Q: The target is the minor capsid protein from Bacillaceae, possibly a single domain of it.

Target sequence: MVKPIPKNLLIHTVTHEPYEEGGGWDEPESSEPVTIERVLVQPASALRRNSNADRIEAENVLFVDRANSSAFPDIKAKDTVKFDGKSHEVHKVNKQYAFGPKPHHIEVELV

Starting binder: DEEDKEEYNYYMFLFKEYLDDLFKKFGDEKLKKRLIAVVARKYKSAESLADFAEKFEKAINSTDDPKEYIKEFVKNN

Structure prediction before any mutation:
């Protein structure tokens, strides 16, 4: 069972912007961006030193918590995440479960 | 101690959400509230609550009649 992220670590704010590939023929605009408070952004290098995460090819990993973050959007590959004035592309989303069919947090690999 | 309370509340949140989804099939709000009350009374630490919730989910997935399983659990506790 994966333990929850301690609430006091969720100190960052990001903006999630959905990718709009499918909107070209019937809609010029994508879904609305969502600001997500109480998230955690960590450099991937820190994660590789402390875990068996050598396969992470991203520069940063974003942690979004279903219970404690201000939103829990359906983040998908190719979406954009803005953090600290920089835009990052979502490379991969890893869902983390305890019990039940819904993840309690996600780990978003950013490039 | 404060950390255990935070974890307990987190697992209780997950458990309540799991029950909300499960009880959409049953439509028995009274039974759900009684189950939550029993669990909150029996399991006081984050570790014990998480261990129970995991075993509870396995039991629900294994039984042919989840609602009856829950009724028996509440009745016996």
């Amino acid at each position: 069972m994966v333990k929850p992220i301690p609430k006091n670590l969720l100190i960052h704010t990001v903006t999630h912007e959905p990718y709009e590939e499918g909107g070209g023929w019937d809609e010029p605009e994508s879904s609305e961006p969502v600001t997500i408070e109480r998230v955690l952004v960590q450099p991937a290098s820190a994660l590789r030193r402390n875990s068996n995460a050598d396969r992470i090819e991203a520069e940063n990993v974003l942690f979004v918590d279903r219970a404690n973050s201000s939103a829990f959007p359906d983040i998908k590959a190719k979406d954009t995440v803005k953090f600290d004035g920089k835009s990052h592309e979502v490379h991969k989303v890893n869902k983390q479960y305890a019990f039940g069919p819904k993840p309690h947090h996600i780990e978003v690999e950013l490039v | 101690d404060e950390e255990d309370k935070e974890e307990y509340n987190y697992y209780m949140f997950l458990f309540k959400e799991y029950l909300d989804d499960l009880f959409k099939k049953f439509g028995d709000e009274k039974l759900k509230k009684r189950l939550i009350a029993v669990v909150a009374r029996k399991y006081k630490s984050a570790e014990s609550l998480a261990d129970f919730a995991e075993k509870f989910e396995k039991a629900i997935n294994s039984t042919d009649d989840p609602k009856e399983y829950i009724k028996e659990f509440v009745k016996n506790n």

A: Every structure and binding outcome here comes from a prediction model, not from measurement.

Q: The first candidate has N9E in the binder's helix 1 and E54Q in helix 3. With no reliable starting pose, the old contacts are unknown. How does recognition change?

A: It is predicted to improve, making this the running best. Gln54 rests against target Met1 and Phe99 and hydrogen-bonds to the Ala98 backbone, while Glu9 finds no lasting partner. An amide can donate to a backbone carbonyl where glutamate cannot, which may explain the gain, though neither mutation is isolated.

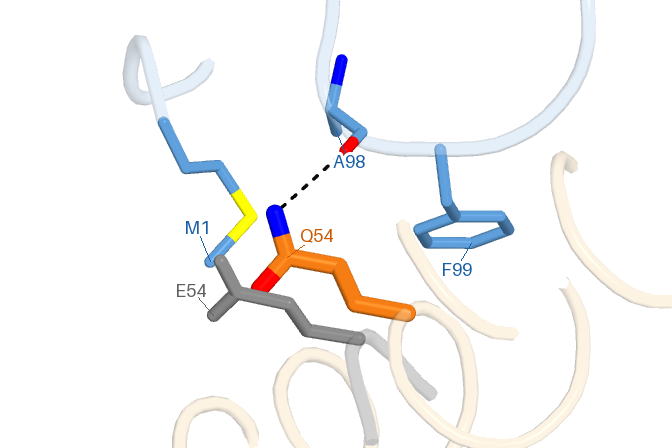
E54Q near target Met1, Ala98 and Phe99, with the old side chain gray, the new orange and the target blue. Each close-up shows one of several predicted models, with close polar atoms joined by dashes; a bond that most other predictions lack is treated as absent in the text.

Q: Binder Tyr11 touches target Met1 and Pro4, and Glu17 forms a salt bridge with target Arg66. Are Y11F and E17S worth it?

A: Probably not; predicted binding falls sharply, and no dependable pose remains. Serine cannot keep the salt bridge, though losing the tyrosine hydroxyl could also matter.

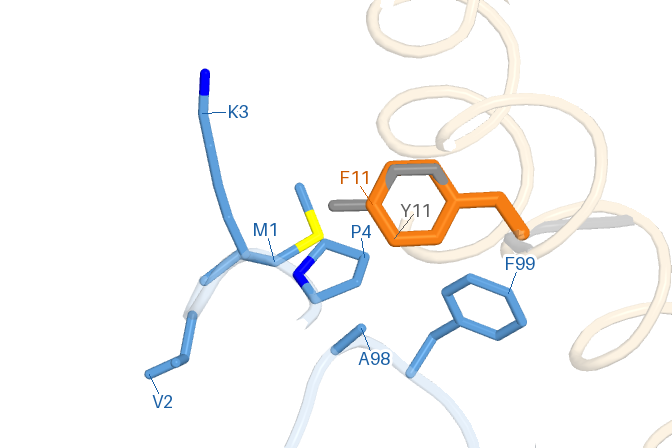
Y11F overlaid on the earlier pose, near target Met1, Pro4 and Phe99.

Q: Binder Tyr10 lies against target Pro4, Asp65, Ala67 and His104, hydrogen-bonding to Asp65 and His104. Binder Phe13 touches Ala67. What is expected of Y10H with F13Y, relative to the running best?

A: Likely much weaker binding, with no credible placement. Histidine may be too short to reproduce tyrosine's hydrogen bonds, and the extra hydroxyl at 13 may contribute.

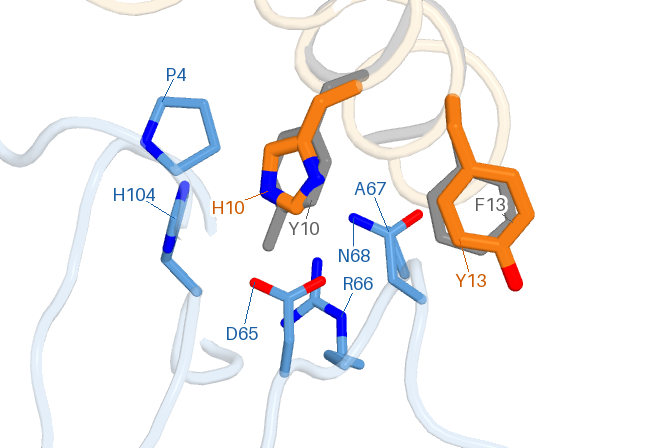
Y10H and F13Y near target Asp65, Ala67 and His104.

Q: Binder Tyr11 meets target Met1 and Pro4, while Glu57 touches target Gly100 and hydrogen-bonds to its backbone. How do Y11M and E57M alter recognition?

A: It worsens greatly in the model, and the pose becomes uncertain. Removing both an aromatic ring and a hydrogen-bonding group plausibly loosens the interface.

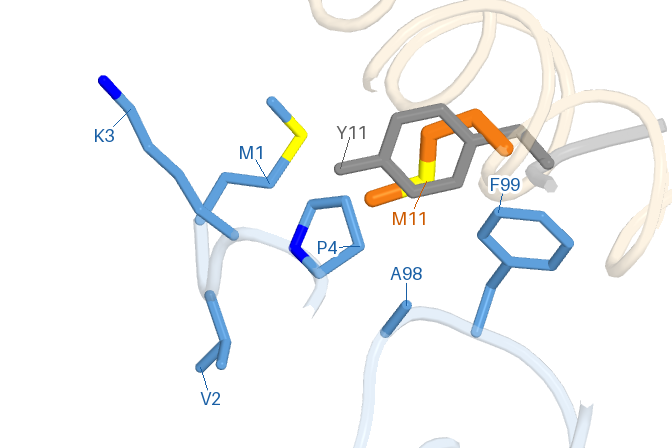
Y11M near target Met1, Pro4 and Phe99.

Q: What about D21S with E57R? Binder Asp21 pairs with target Lys102, and Glu57 holds the target's Gly100 backbone.

A: A large loss of binding is predicted, without a trustworthy pose. Two acids vanish and a positive charge arrives near a lysine-bearing target loop, probably an unfavorable exchange.

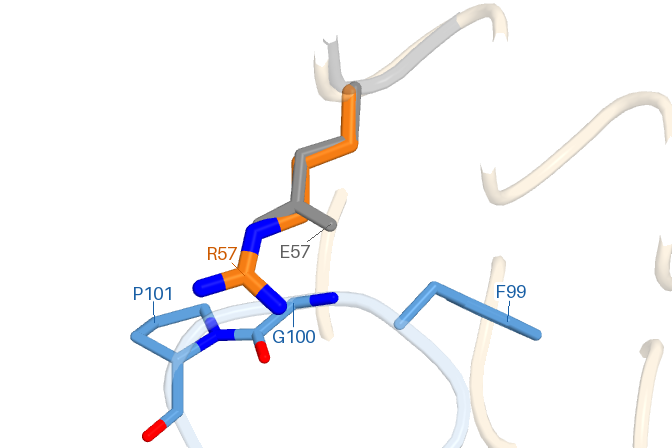
E57R overlaid on the earlier pose, near target Phe99, Gly100 and Pro101.

Q: Give the expected outcome of Y11W with A50V. Both binder residues contact target Met1, and Tyr11 also reaches Pro4.

A: Likely far stronger binding, so this becomes the running best. Trp11 spans target Pro4, Ala98, Phe99 and His104, while Val50 keeps the Met1 contact. The broader ring seems to fill this largely nonpolar patch better, though valine may share the credit.

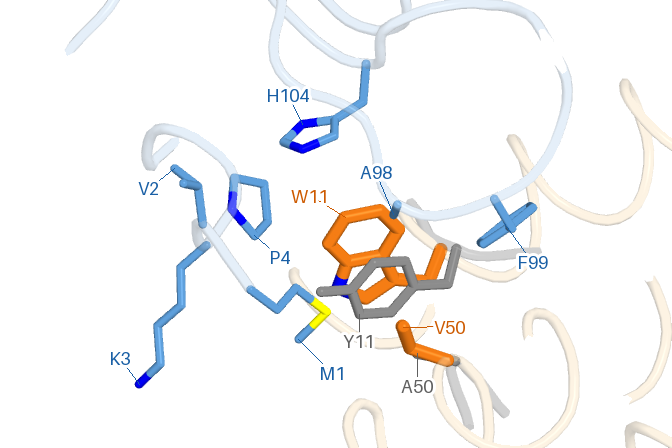
Y11W and A50V near target Met1, Pro4, Ala98, Phe99 and His104.

Q: Binder Gln54 hydrogen-bonds to the target's Ala98 backbone. Glu57 does likewise at Gly100 and now touches Phe99 too. How is recognition affected by Q54A and E57Q?

A: Predicted recognition is much worse. Ala54 only grazes target Ala98 and Phe99, and Gln57 touches Gly100 without its hydrogen bond. Binder Val50 gains contact with Phe99, but that apparently cannot replace the backbone bonds.

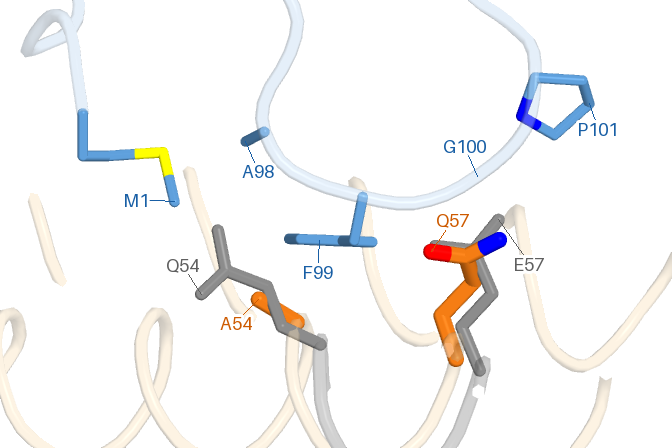
Q54A and E57Q near target Ala98, Phe99 and Gly100.

Q: Binder Phe13 sits against target Ala67, and Glu47 has no consistent partner. Are F13K and E47D worth making?

A: Probably, yes. Binding is predicted to rise, and both are carried into the running best. Lys13 keeps the Ala67 contact and adds a hydrogen bond to its backbone, while Asp47 forms a salt bridge with target Lys3. Either new polar link could be responsible.

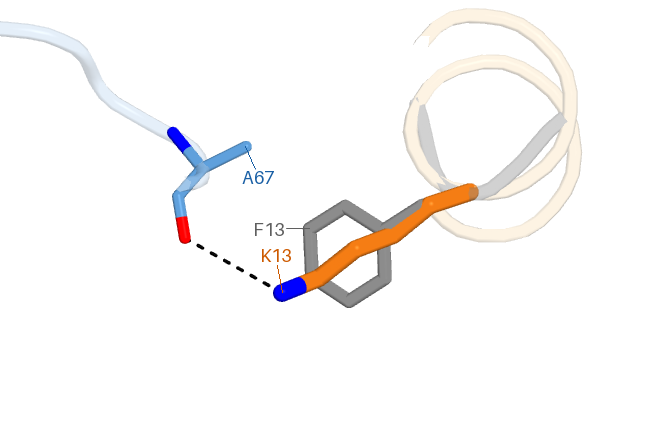
F13K beside target Ala67.

Q: Binder Trp11 now covers target Met1, Pro4, Ala98, Phe99 and His104, and Gln54 bonds to the Ala98 backbone. How should W11Y with Q54E compare?

A: Binding is likely to be severely impaired. Tyr11 reaches only target Pro4 and Ala98, Glu54 merely brushes Ala98 and Phe99, and binder Glu7 leaves Pro4. A smaller ring and a missing hydrogen-bond donor are both plausible causes.

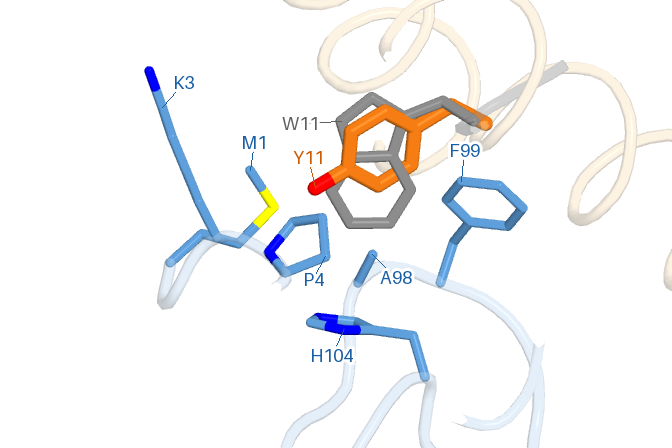
W11Y near target Pro4, Ala98, Phe99 and His104.

Q: How do Y10W and Q54I change recognition? Binder Tyr10 nestles among target Pro4, Asp65, Ala67 and His104, bonding to Asp65 and the His104 backbone; Gln54 bonds to the Ala98 backbone.

A: It deteriorates heavily in the prediction. Trp10 keeps those neighbors and the Asp65 bond but loses the bond to His104. Ile54 touches target Phe99 and cannot hydrogen-bond through its side chain. Nonpolar contact seems a poor substitute here.

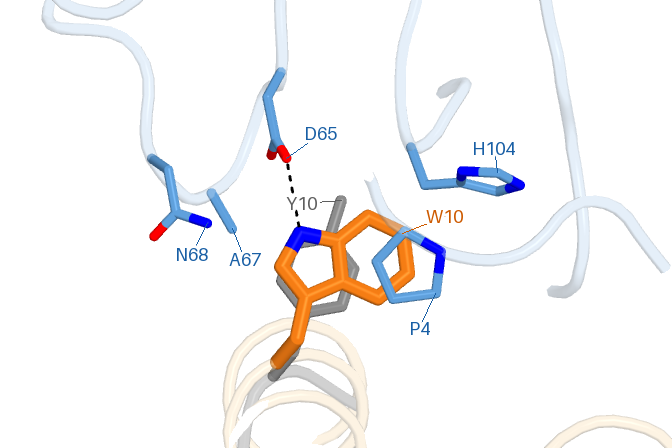
Y10W near target Pro4, Asp65, Ala67 and His104.

Q: Consider W11Y with D47E. Binder Trp11 stretches from target Met1 and Pro4 to Ala98, Phe99 and His104, and Asp47 pairs with target Lys3. Worthwhile?

A: Probably not; a steep drop in binding is computed. Tyr11 again retains only Pro4 and Ala98, and Glu47 loses the salt bridge despite its charge. Binder Glu7 slips off target Pro4, and Tyr18 and Glu57 off Phe99, suggesting the disturbance spreads.

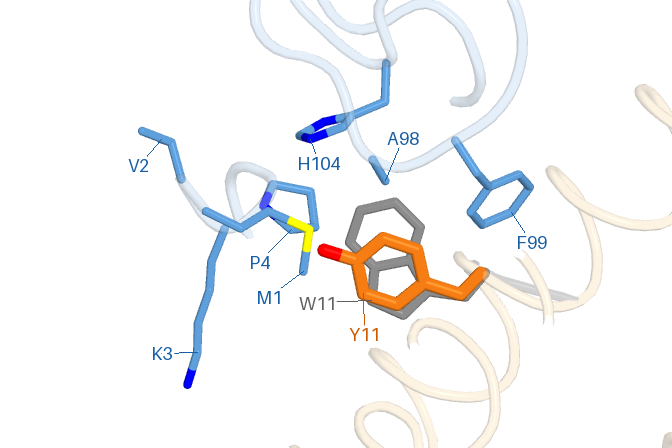
W11Y near target Met1, Pro4, Ala98 and Phe99.

Q: Binder Glu7 touches target Pro4, and Lys13 touches Ala67 and bonds to its backbone. What is the forecast for E7K with K13E?

A: Likely far weaker binding, with no reliable pose. Lys7 might be repelled by target Lys3, and Glu13 cannot donate a hydrogen bond as lysine can.

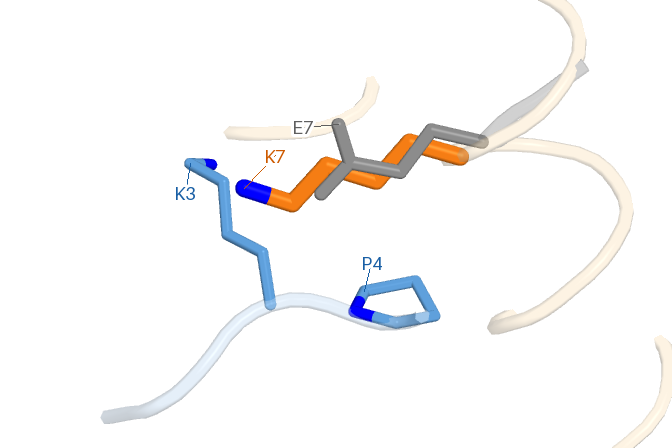
E7K overlaid on the earlier pose, near target Lys3 and Pro4.

Q: Binder Leu14 and Phe15 both lean on target Phe99, with Leu14 also meeting His104. What do L14E and F15D do to recognition?

A: It is modelled as much worse, and the binder has no convincing position. Burying acids against an aromatic ring is probably costly, since they shed water without gaining good partners.

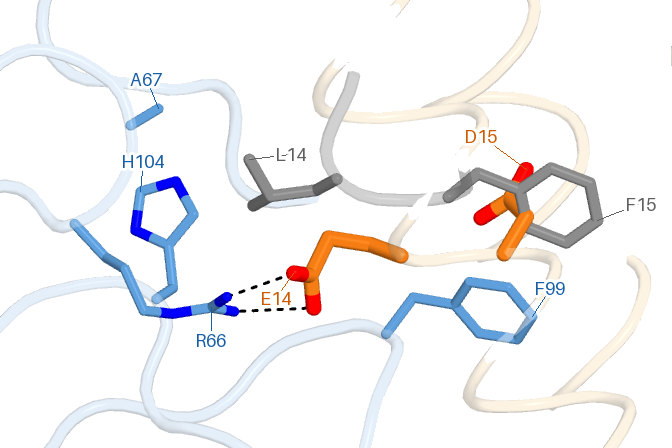
L14E and F15D near target Phe99 and His104.

Q: Binder Tyr10 bonds to target Asp65 and His104 beside Pro4 and Ala67, and Asp21 pairs with target Lys102. Would Y10L with D21E pay off?

A: Probably not; predicted binding falls a long way. Leu10 keeps only Pro4, and Glu21 has no steady partner. Binder Glu7 moves from target Pro4 to Lys3, and Glu6 picks up target Pro6. Losing tyrosine's network seems the likelier cause, though it is not isolated.

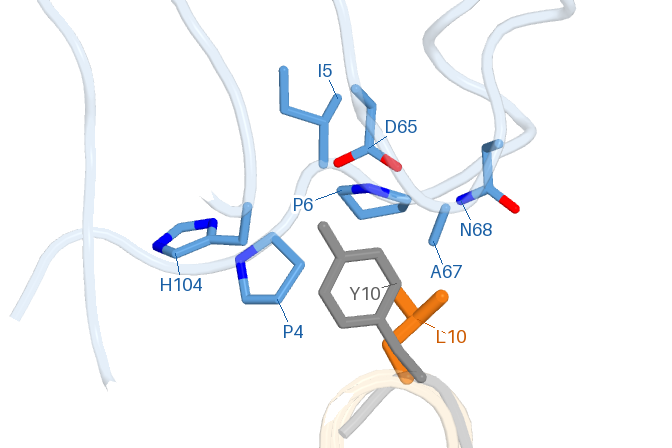
Y10L near target Pro4, Asp65, Ala67 and His104.

Q: State the expected result of E7M with D21M, replacing the binder residues that contact target Pro4 and pair with Lys102.

A: Likely comparable binding, and the running best stays. Met7 still touches Pro4, while Met21 trades the salt bridge for contact with target Pro101. Neither acid appears essential, although a gain and a loss could be cancelling.

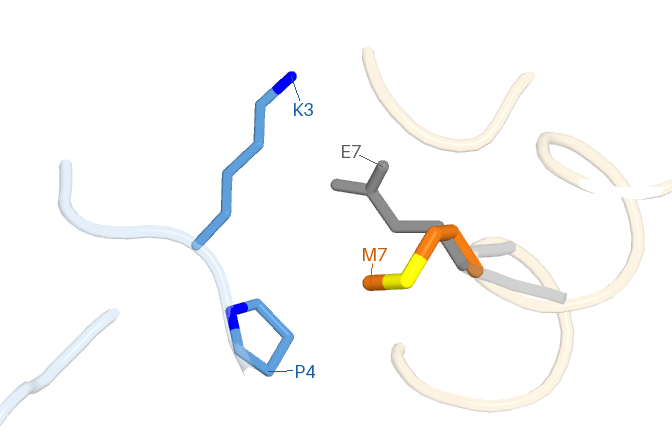
E7M near target Lys3 and Pro4.

Q: Binder Tyr18 rests on target Phe99 and Gly100, and Gln54 bonds to the Ala98 backbone. How do Y18F and Q54Y affect recognition?

A: It is predicted to worsen drastically, leaving no believable pose. Tyr54 may be too bulky and removes the amide. The earlier contacts reveal no clear role for Tyr18's hydroxyl.

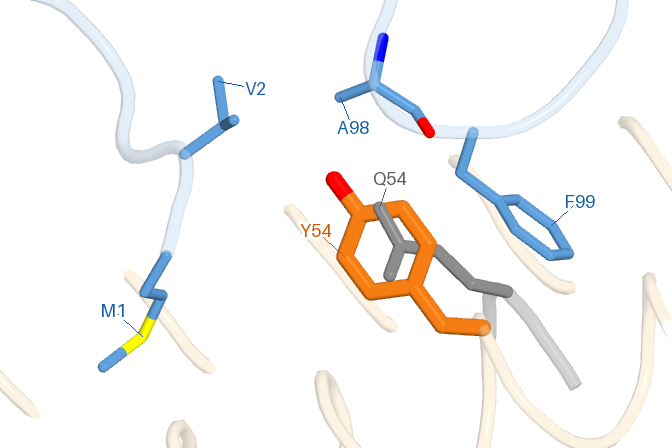
Q54Y near target Met1, Ala98 and Phe99.

Q: Which design is best overall?

A: The eighth candidate, carrying N9E, Y11W, F13K, E47D, A50V and E54Q. It has a confidently modelled interface and far better predicted binding than the start.

Final binder: DEEDKEEYEYWMKLFKEYLDDLFKKFGDEKLKKRLIAVVARKYKSADSLVDFAQKFEKAINSTDDPKEYIKEFVKNN

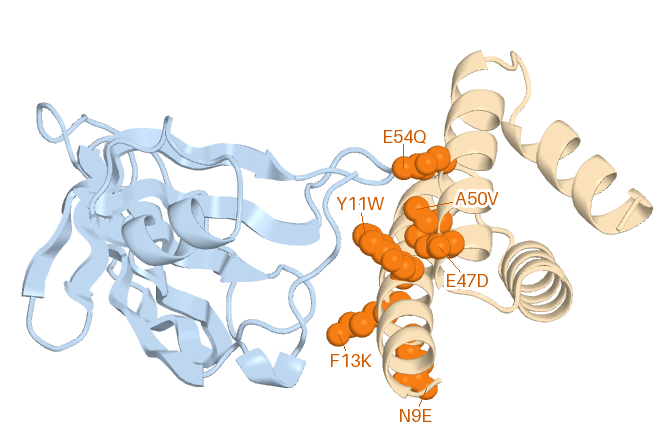
The final complex, with the target pale blue, the binder pale orange and the changed side chains as orange spheres.

Q: What does this target want from a binder?

A: The predictions favor nonpolar cover over target Met1, Pro4 and Phe99, centered on binder Trp11 and supported by Leu14, Phe15, Tyr18 and Val50. They also favor well-placed hydrogen bonds: Tyr10 to target Asp65 and His104, and Lys13, Gln54 and Glu57 to the target backbone at Ala67, Ala98 and Gly100, respectively. Binder Glu17 and Asp47 add salt bridges to target Arg66 and Lys3, while binder positions 7 and 21 appear to tolerate methionine together.

Since mutations come in pairs, individual roles remain inferences. The predictions argue against a smaller residue at binder position 11, acids at 14 and 15, replacing Tyr10, Gln54 or Glu57, and reversing the charges at 7 and 13.